Antibody Fv design against conjugative transfer protein MobI(A/C)

The target was conjugative transfer protein MobI(A/C) from Comamonas jiangduensis.

Target sequence (residues unprefixed): MLYHDRSSLLADLALRASTATSQLESILTLPYKQRGDFQEEVESSEFTKVINQLLEYEKCIIRLKAEALCTEYRNQLEEHYLENPHENKTFLYCHVRTKLNNVSIFWFKQRVIPKHKLKTDTSQSAFTQYIRKGTSDKYDLKFASRESVEVKALISYYEEKFAELRSRLTVIGKIKRSIAKTNKA

Starting Fv (heavy chain H:, light chain L:, each numbered sequentially): VH: EVQLVESGGALVQPGRSLRLSCAASGFTFSDYIMHWVRQAPGKGLEWVSGIKSDGSTAGYADSVKGRFTISRDNAKNSLYLQVNSLRAEDTALYYCVKRDPFIMPDPDDDGFGVYWGQGTLVTVSS VL: DIVMTQFPLSLPVTPGEPASISCRSSQSLTQDDDPVLLDWYLQKPGQSPQLLIYLASIRASGVPDRFSGSGSGTDFTLKISRVEAEDVGVYYCMQSRVGYTFGQGTRLEIK

Predicted structure:
Amino acid sequence: MLYHDRSSLLADLALRASTATSQLESILTLPYKQRGDFQEEVESSEFTKVINQLLEYEKCIIRLKAEALCTEYRNQLEEHYLENPHENKTFLYCHVRTKLNNVSIFWFKQRVIPKHKLKTDTSQSAFTQYIRKGTSDKYDLKFASRESVEVKALISYYEEKFAELRSRLTVIGKIKRSIAKTNKA
Amino acid sequence: EVQLVESGGALVQPGRSLRLSCAASGFTFSDYIMHWVRQAPGKGLEWVSGIKSDGSTAGYADSVKGRFTISRDNAKNSLYLQVNSLRAEDTALYYCVKRDPFIMPDPDDDGFGVYWGQGTLVTVSS
Amino acid sequence: DIVMTQFPLSLPVTPGEPASISCRSSQSLTQDDDPVLLDWYLQKPGQSPQLLIYLASIRASGVPDRFSGSGSGTDFTLKISRVEAEDVGVYYCMQSRVGYTFGQGTRLEIK
């Protein structure tokens, strides 16, 4: 079954869970001997499997939103230079990286390797210099201090949106670690 | 896939006006800056104009400033160039161009693209 | 305004031989270690231009390995390691650091 949007999917899941809970609560109001053959139990490992699947789904949604915002920032930056054709272009960008099941949203400066450090053809010498964030969910925007007022405002606007997404990823990570501790018992 | 189809080019006398059009498909037109680039017969390429995704602001080459007006209709996925007070030196094949935002190479990206229509010919002759 | 000058304007080549096309800008396109906003385009006979190289050295999708770009400052080069018949056309460099400016073109022909 394909859903038209995330709200439809989550609403259906919530309804199914509520229905199942009500059925179980109804059975639990009966004396023990009158509960029939309803002995179906959800194993702790099955419950945590379902929760982990929902967390992965949420991470995918966050990744999609973050990637869309990165594209939007690049478009807005290009439009800024259309209006300001004599302004030197910035090479401060953002992107989403996925590695070892982690979704990360980085600011970076696109640079080239200085020629004296290369011993081969440098046709592919460009490299990404990631901007350090530290342990916070939000960047210190000092890295953009030399940019024009309008470019700084643009970076700040998108960083506020990224910080919200990073906070959600942090919460997901905490939930996954807590579930992992439970399963080791 | 990106498709750009220009129209409206014609043979006209100096001082006249034309409206060039570009029909776009295969991408979300309202998300992208669009450009016009022209090529005089047997000559090189010249950037003419660009317009923001929402149509609010436009840039022009000095050679056409004050005479040409770029516009767009996002509901119709169409780009326009109003070319007024035409001169012999405006004779050219006019291309509609979609240039992707600047992107550095990334293992997870599809890369950078620039897409051109077939062009529409404007000939200004007395 | 940055003027782009190409050399040579006409380049006859024997198939299978290398070719080299130069592009010079009136102002440096290099600042510190920033990327170089220089494109190369090929316009085959009767066709619209197509992107070959961007950022001075990065091949566009689908462009054969025989094409390579290099350069810094004001001097840039497009090289074709072994020219094929399908490579015939006019090659343009373009800078996008300050506005958009094309070179005058280099016509590559088979001898």

All structures and outcomes here were computed, so gains and losses reflect predictions and not measured affinities.

Mutant 1. H:Ile33 to Arg in CDR-H1 and H:Phe102 to Ser in CDR-H3 gave a predicted loss against the starting design, the first parent. Two hydrophobic side chains became polar, but neither Fv could be placed reliably on the target, so there were no contacts to explain the result. The parent was kept.

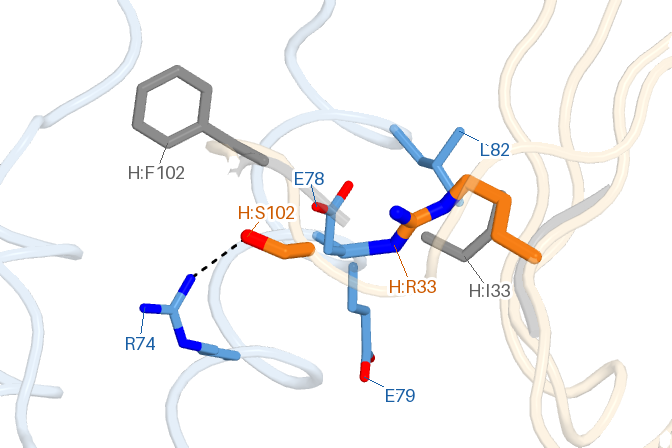
H:Ile33 to Arg and H:Phe102 to Ser near target Arg74, Glu78, Glu79 and Leu82, with the parent overlaid on the mutant's pose, old side chains in gray, new ones in orange and target residues in blue. In every panel, a dashed line is a polar contact in that particular model; the description keeps to bonds found in a majority of the models.

Mutant 2. The modelled interaction got weaker with H:Gly50 to Asn and H:Lys52 to Gln in CDR-H2, H:Asp106 to Glu in CDR-H3 and L:Ile58 to Thr in CDR-L2. The binding mode remained uncertain, and the loss could not be traced to any one mutation. None was retained.

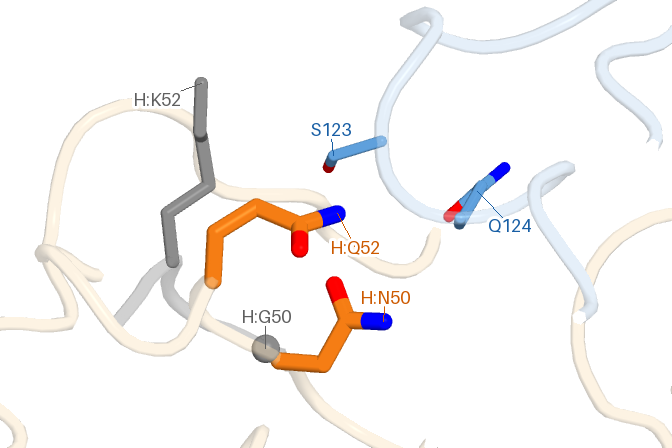
H:Lys52 to Gln and H:Gly50 to Asn with target Ser123 and Gln124, the parent overlaid on the mutant's pose.

Mutant 3. L:Gln31 to His in CDR-L1 left predicted affinity about where it was. Exchanging an amide for an imidazole did not settle the Fv on the target, so the result said little about what this position needed. The starting design remained the parent.

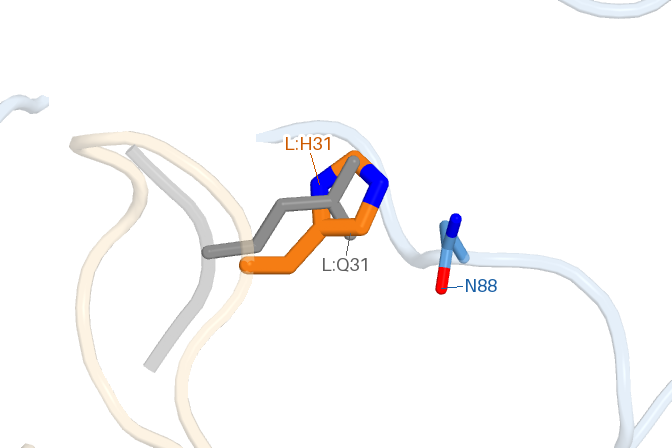
L:Gln31 to His beside target Asn88.

Mutant 4. With L:Val98 to His in CDR-L3, predicted affinity rose. The Fv now had a credible pose, in which L:His98 rested against target His86 and hydrogen-bonded to both its backbone and Asn88. Valine has no side-chain donor or acceptor, whereas histidine offers both on a flat ring, which probably let it anchor this polar target loop. This mutant became the parent.

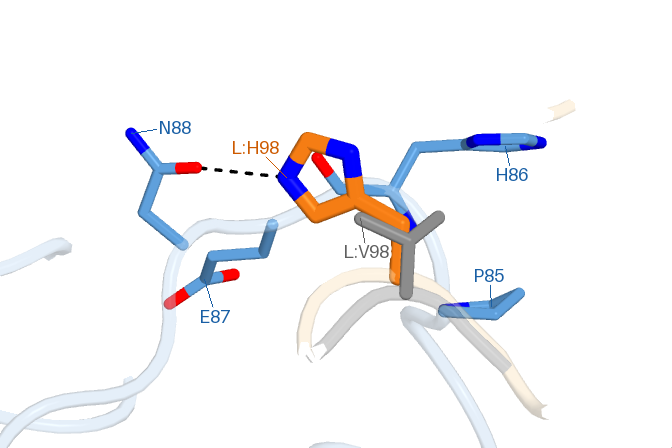
L:Val98 to His at the target loop of Pro85, His86, Glu87 and Asn88.

Mutant 5. H:Asp31 to Ser in CDR-H1, together with L:Ile58 to Met in CDR-L2, produced a predicted gain. H:Asp31 had only grazed target Asn75, while the serine hydrogen-bonded to it through the backbone. L:Ile58 had been at the fringe of Ser123 and Gln124, and the longer, more flexible methionine lay against Gln124. Elsewhere, H:Met104 picked up contact with Phe108. Either mutation could have supplied the gain, and both were carried forward.

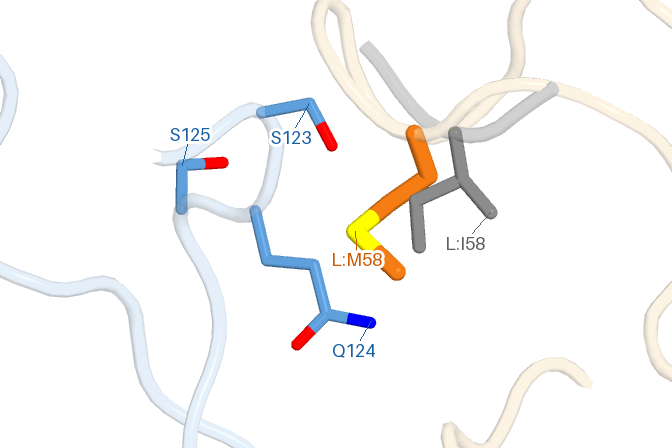
L:Ile58 to Met near target Ser123, Gln124 and Ser125.

Mutant 6. A large predicted loss followed H:Ser53 to Lys in CDR-H2 and L:Gln31 to Ala in CDR-L1. The serine had held target Glu79 through both its backbone and its hydroxyl. Lysine kept only the backbone bond and formed no salt bridge, despite its complementary charge. Alanine gave up the hydrogen bond from L:Gln31 to Asn88. Contacts from H:Phe102 to Tyr93 and from L:Ser57 to Ser125 also disappeared. Losing well-placed polar groups on both chains was the likely cause, though their shares could not be separated. The parent stood.

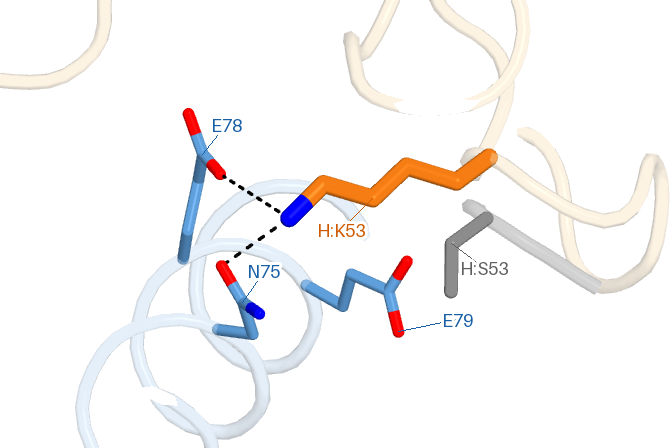
H:Ser53 to Lys with target Asn75, Glu78 and Glu79.

Mutant 7. L:His98 to Arg made the modelled interaction much weaker. Arginine still bonded to the backbone of target His86 and lay against that residue, but it merely pressed on Asn88 where histidine had formed a hydrogen bond. Since this was the only mutation, the site appeared to need the compact shape and bonding geometry of the imidazole, which a long cationic chain could not reproduce. Histidine was kept.

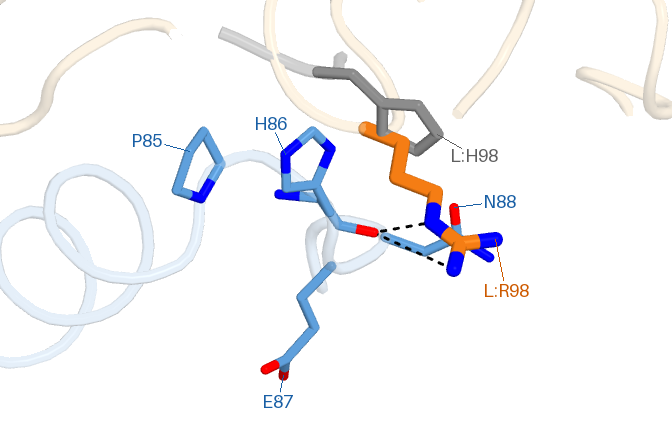
L:His98 to Arg among target Pro85, His86, Glu87 and Asn88.

Mutant 8. Shortening two side chains, H:Ile33 to Val in CDR-H1 and H:Met104 to Gly in CDR-H3, brought a predicted gain. Valine kept the packing against target Glu78 and Glu79 but no longer reached Leu82. Glycine surrendered the methionine's contacts with His95 and Phe108, only brushing Arg74, Phe108 and Gln110. Neighbouring residues made up ground: H:Tyr32 met Asn75, H:Phe102 shifted from Tyr93 to His95, and the H:Ile103 backbone bonded to Arg74. Less bulk may have allowed the heavy-chain loops to reseat. The pair passed into the new parent.

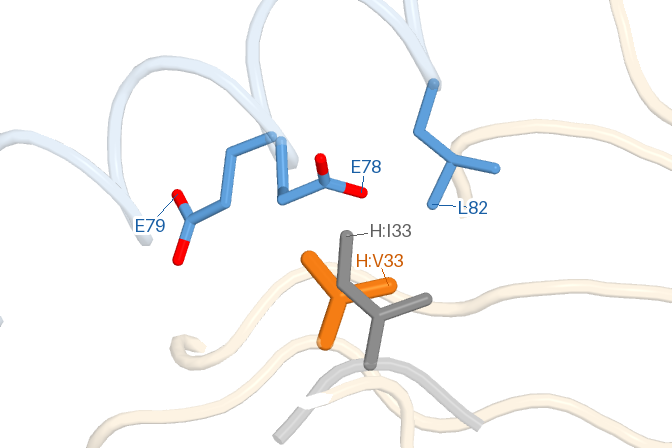
H:Ile33 to Val against target Glu78, Glu79 and Leu82.

Mutant 9. Predicted affinity fell sharply with H:Gly50 to Ile in CDR-H2 and H:Phe102 to Tyr in CDR-H3. Isoleucine packed against target Leu82, which glycine had scarcely reached. Tyrosine left the phenylalanine's partners, Arg74 and His95, for Tyr93 and Gln110, hydrogen-bonding to the latter. L:Gln31 also added packing on Asn88. However, H:Ile103 lost its hold on Arg74 and Tyr93, and H:Pro105 lost a backbone bond to Thr128. The new local contacts seemed to come at the cost of displacing CDR-H3, and both mutations were dropped.

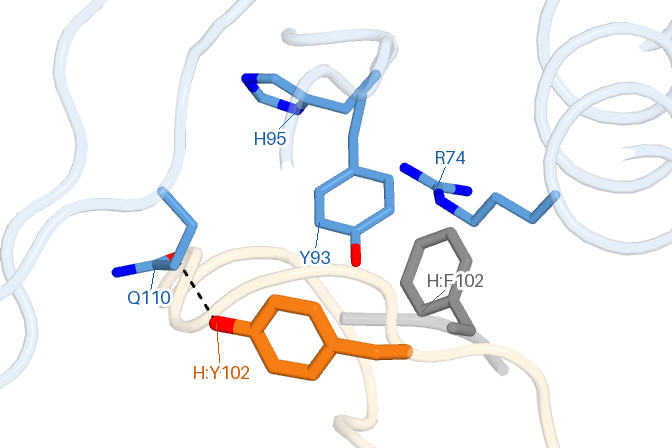
H:Phe102 to Tyr with target Arg74, Tyr93, His95 and Gln110.

Mutant 10. H:Ser31 to Phe, H:Ile51 to Val, H:Gly104 to Arg and L:Arg59 to Leu together weakened the modelled interaction. The backbone bond from position H:31 to target Asn75 survived, and H:51 stayed marginal to Leu82. Arginine at H:104 did no more than skim Gln110, while leucine at L:59 lost a faint contact with Gln124. H:Trp47 and H:Pro101 gained packing and H:Phe102 moved from His95 back to Tyr93, but H:Pro105 came away from Phe106 and Tyr130. The larger side chains had found no new partners, although no single cause was evident. The parent was unchanged.

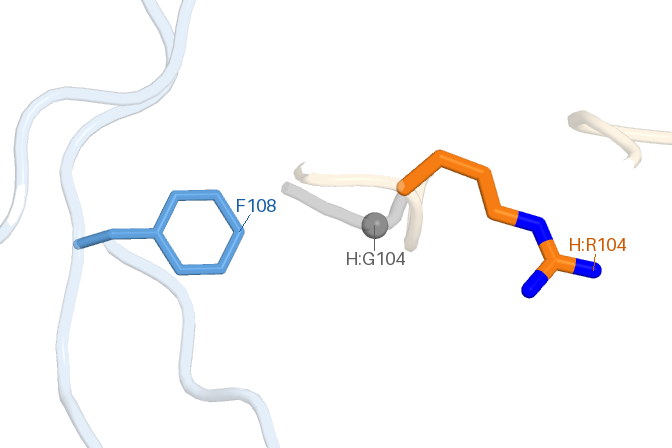
H:Gly104 to Arg near target Phe108.

Mutant 11. The reversion H:Ser31 to Asp, combined with L:Met58 to Asn, made little predicted difference. Aspartate kept the backbone bond to target Asn75, so that bond did not require serine. Asparagine lost the methionine's packing on Gln124 and Ala126, retaining only a light touch on Ala126. The L:Asp34 salt bridge to Lys109 and the L:Ser57 bonds to Ser125 went too. The contacts did not explain why these losses cost so little. The parent was retained.

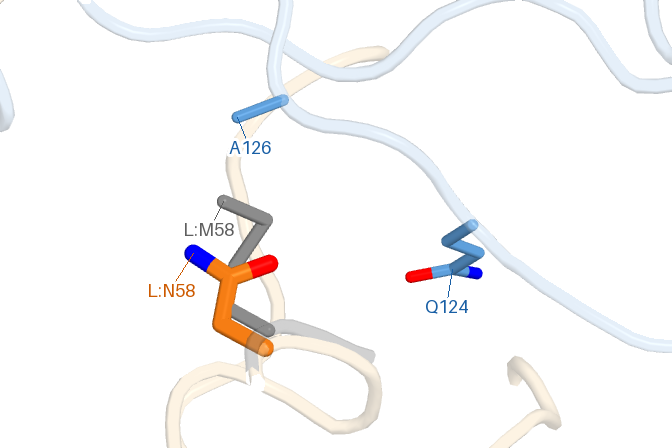
L:Met58 to Asn beside target Gln124 and Ala126.

Mutant 12. Predicted affinity was essentially unchanged by L:Arg97 to Lys in CDR-L3. Arginine had hydrogen-bonded to target Asn88, whereas lysine sat loosely near Pro85, Glu87, Asn88 and Lys89. That bond appeared dispensable, at least with the positive charge preserved. Arginine stayed in the parent.

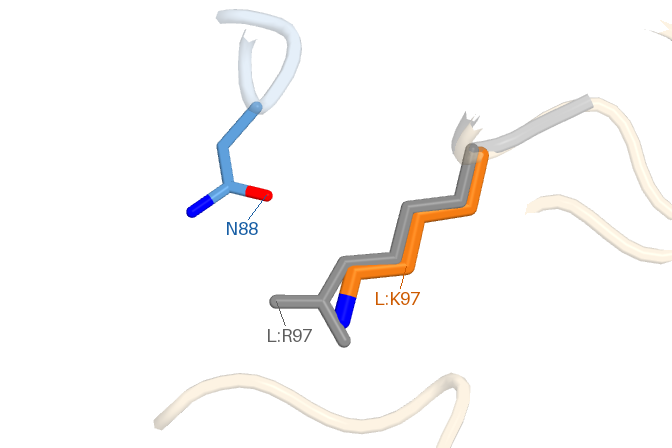
L:Arg97 to Lys next to target Asn88.

Mutant 13. H:Gly50 to Tyr, H:Phe102 to Arg, L:Asp33 to Tyr and L:Asp34 to Leu led to a large predicted loss. In CDR-L1, the salt bridges from L:Asp33 to target Arg111 and from L:Asp34 to Lys109 were both removed. The backbone bond to Val112 and the packing on Phe91 persisted, and L:Tyr33 reached Pro114. H:Tyr50 met Leu82, but H:Arg102 lost the phenylalanine's packing and lay only loosely by Arg74, a like charge. H:Ile103 and H:Pro105 also lost contacts, which new ones from L:His98 and L:Tyr100 did not offset. Poorer charge matching on this basic surface was a plausible cause, as was crowding at H:50. All four mutations were discarded.

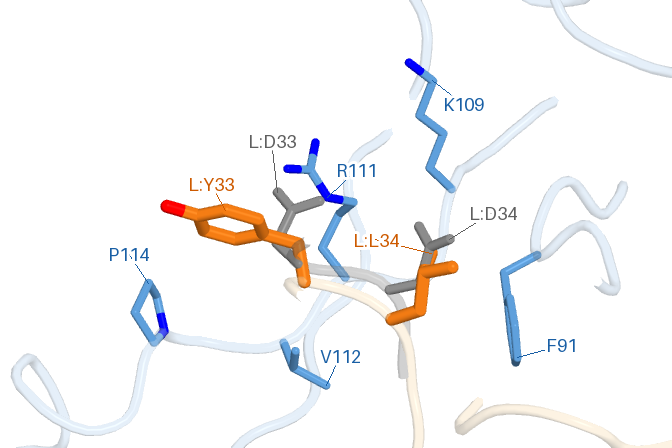
L:Asp34 to Leu and L:Asp33 to Tyr with target Phe91, Lys109, Arg111, Val112 and Pro114.

Mutant 14. On its own, L:Asp34 to Asn was neutral in the predictions. The similarly shaped amide still lay against target Phe91 but could not form the Lys109 salt bridge. L:Gln31 gained packing on Asn88, while L:Ser57 and L:Met58 lost contacts with Ser125 and Ala126. The Lys109 bridge therefore seemed expendable, and its removal alone was unlikely to account for mutant 13. The parent kept its aspartate.

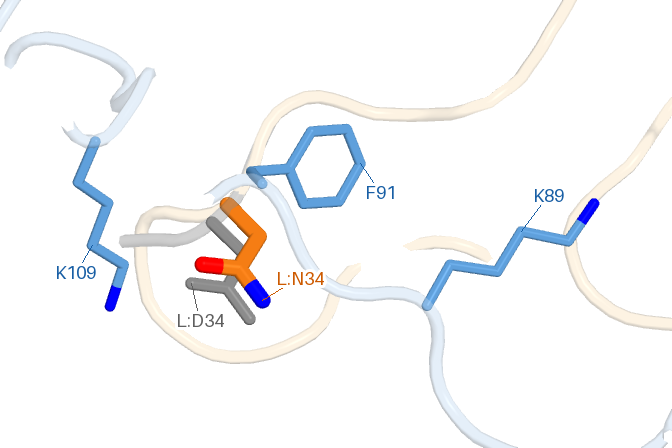
L:Asp34 to Asn near target Lys89, Phe91 and Lys109.

Mutant 15. The modelled interaction got stronger with H:Phe102 to Leu, H:Gly104 to Met and H:Phe112 to Gly in CDR-H3, plus L:Ser57 to Leu in CDR-L2. H:Leu102 gave up the contacts with target Arg74 and His95, and position H:112 had no lasting contact before or after. L:Leu57 traded hydrogen bonds to Ser125 for glancing contacts. The restored H:Met104 lay differently than it had earlier, against Gln110 and Ala126, with a backbone bond to Gln110. H:Asp106 now bonded to His95, and H:Asp109 formed a salt bridge with Arg74. H:Ile103 exchanged its backbone bond to Arg74 for packing, and H:Pro105 left His95 and Phe106. Removing the aromatic rings may have let CDR-H3 rearrange and bring its aspartates to the target, but no mutation was tested alone. All four were carried forward.

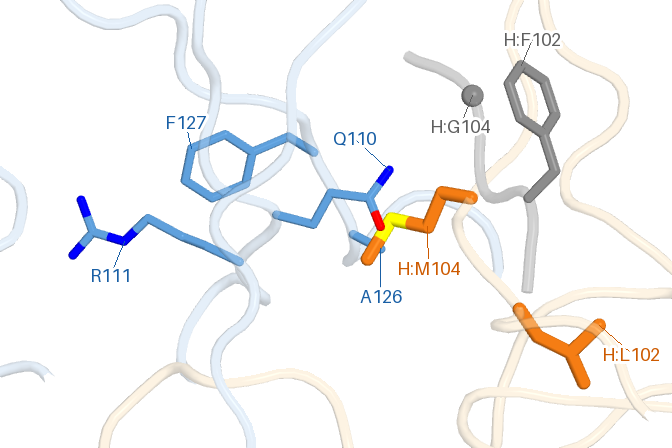
H:Gly104 to Met and H:Phe102 to Leu with target Gln110, Arg111, Ala126 and Phe127, the parent overlaid on the mutant's pose.

Mutant 16. H:Val33 to Asn, L:Gln31 to Asp, L:Asp34 to Phe and L:His98 to Val caused a steep fall in predicted affinity. The Fv no longer had a dependable pose. In the parent, H:Val33 had contacted target Glu78 and Glu79, L:Gln31 Asn88, L:Asp34 Phe91 and Lys109, and L:His98 His86. Reversing the mutation that had first settled the pose was a likely contributor, though the other three may have added to the loss. The parent was kept.

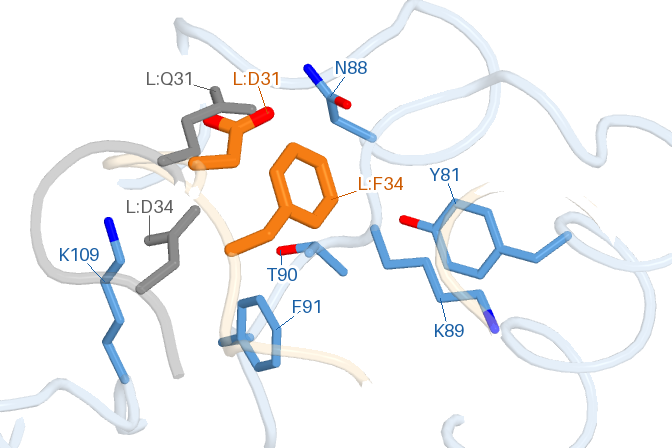
L:Asp34 to Phe and L:Gln31 to Asp near target Asn88, Lys89, Phe91 and Lys109, the mutant overlaid on the parent's pose.

Mutant 15 was the best design overall, with a large predicted gain over the start and a moderately confident interface. It differed from the start by H:Asp31 to Ser, H:Ile33 to Val, H:Phe102 to Leu, H:Phe112 to Gly, L:Ser57 to Leu, L:Ile58 to Met and L:Val98 to His.

Final Fv: VH: EVQLVESGGALVQPGRSLRLSCAASGFTFSSYVMHWVRQAPGKGLEWVSGIKSDGSTAGYADSVKGRFTISRDNAKNSLYLQVNSLRAEDTALYYCVKRDPLIMPDPDDDGGGVYWGQGTLVTVSS VL: DIVMTQFPLSLPVTPGEPASISCRSSQSLTQDDDPVLLDWYLQKPGQSPQLLIYLALMRASGVPDRFSGSGSGTDFTLKISRVEAEDVGVYYCMQSRHGYTFGQGTRLEIK

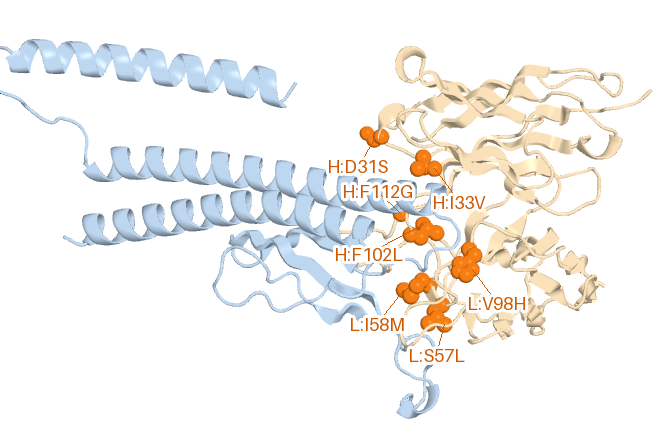
The final complex, with the target in pale blue, the Fv in pale orange and side chains that differ from the start as orange spheres.

The predictions most clearly favored histidine at L:98, facing the target loop around His86 and Asn88; valine and arginine both did worse. L:Gln31 and backbone bonds from L:Ser96 and L:Gly99 supported that grip. Along the target helix, the preferred designs had a small hydrophobic residue at H:33 against Glu78 and Glu79, a short hydroxyl at H:53 for Glu79, and H:Lys52 paired with Glu83. The basic residues were met by aspartates, with H:Asp109 at Arg74, H:Asp106 at Arg97 and L:Asp33 at Arg111. Hydrophobic packing came from H:Ile103 on Tyr93, H:Met104 on Gln110 and Ala126, and L:Pro35 and L:Leu37 on Phe91. Conservative changes at L:34 and L:97 were tolerated.

The predictions disfavored replacing L:His98 and, on weaker evidence from combined mutations, enlarging H:Gly50, putting polar or charged side chains at H:33 or H:102, lengthening H:Ser53, shortening L:Gln31 and removing both L:Asp33 and L:Asp34 at once.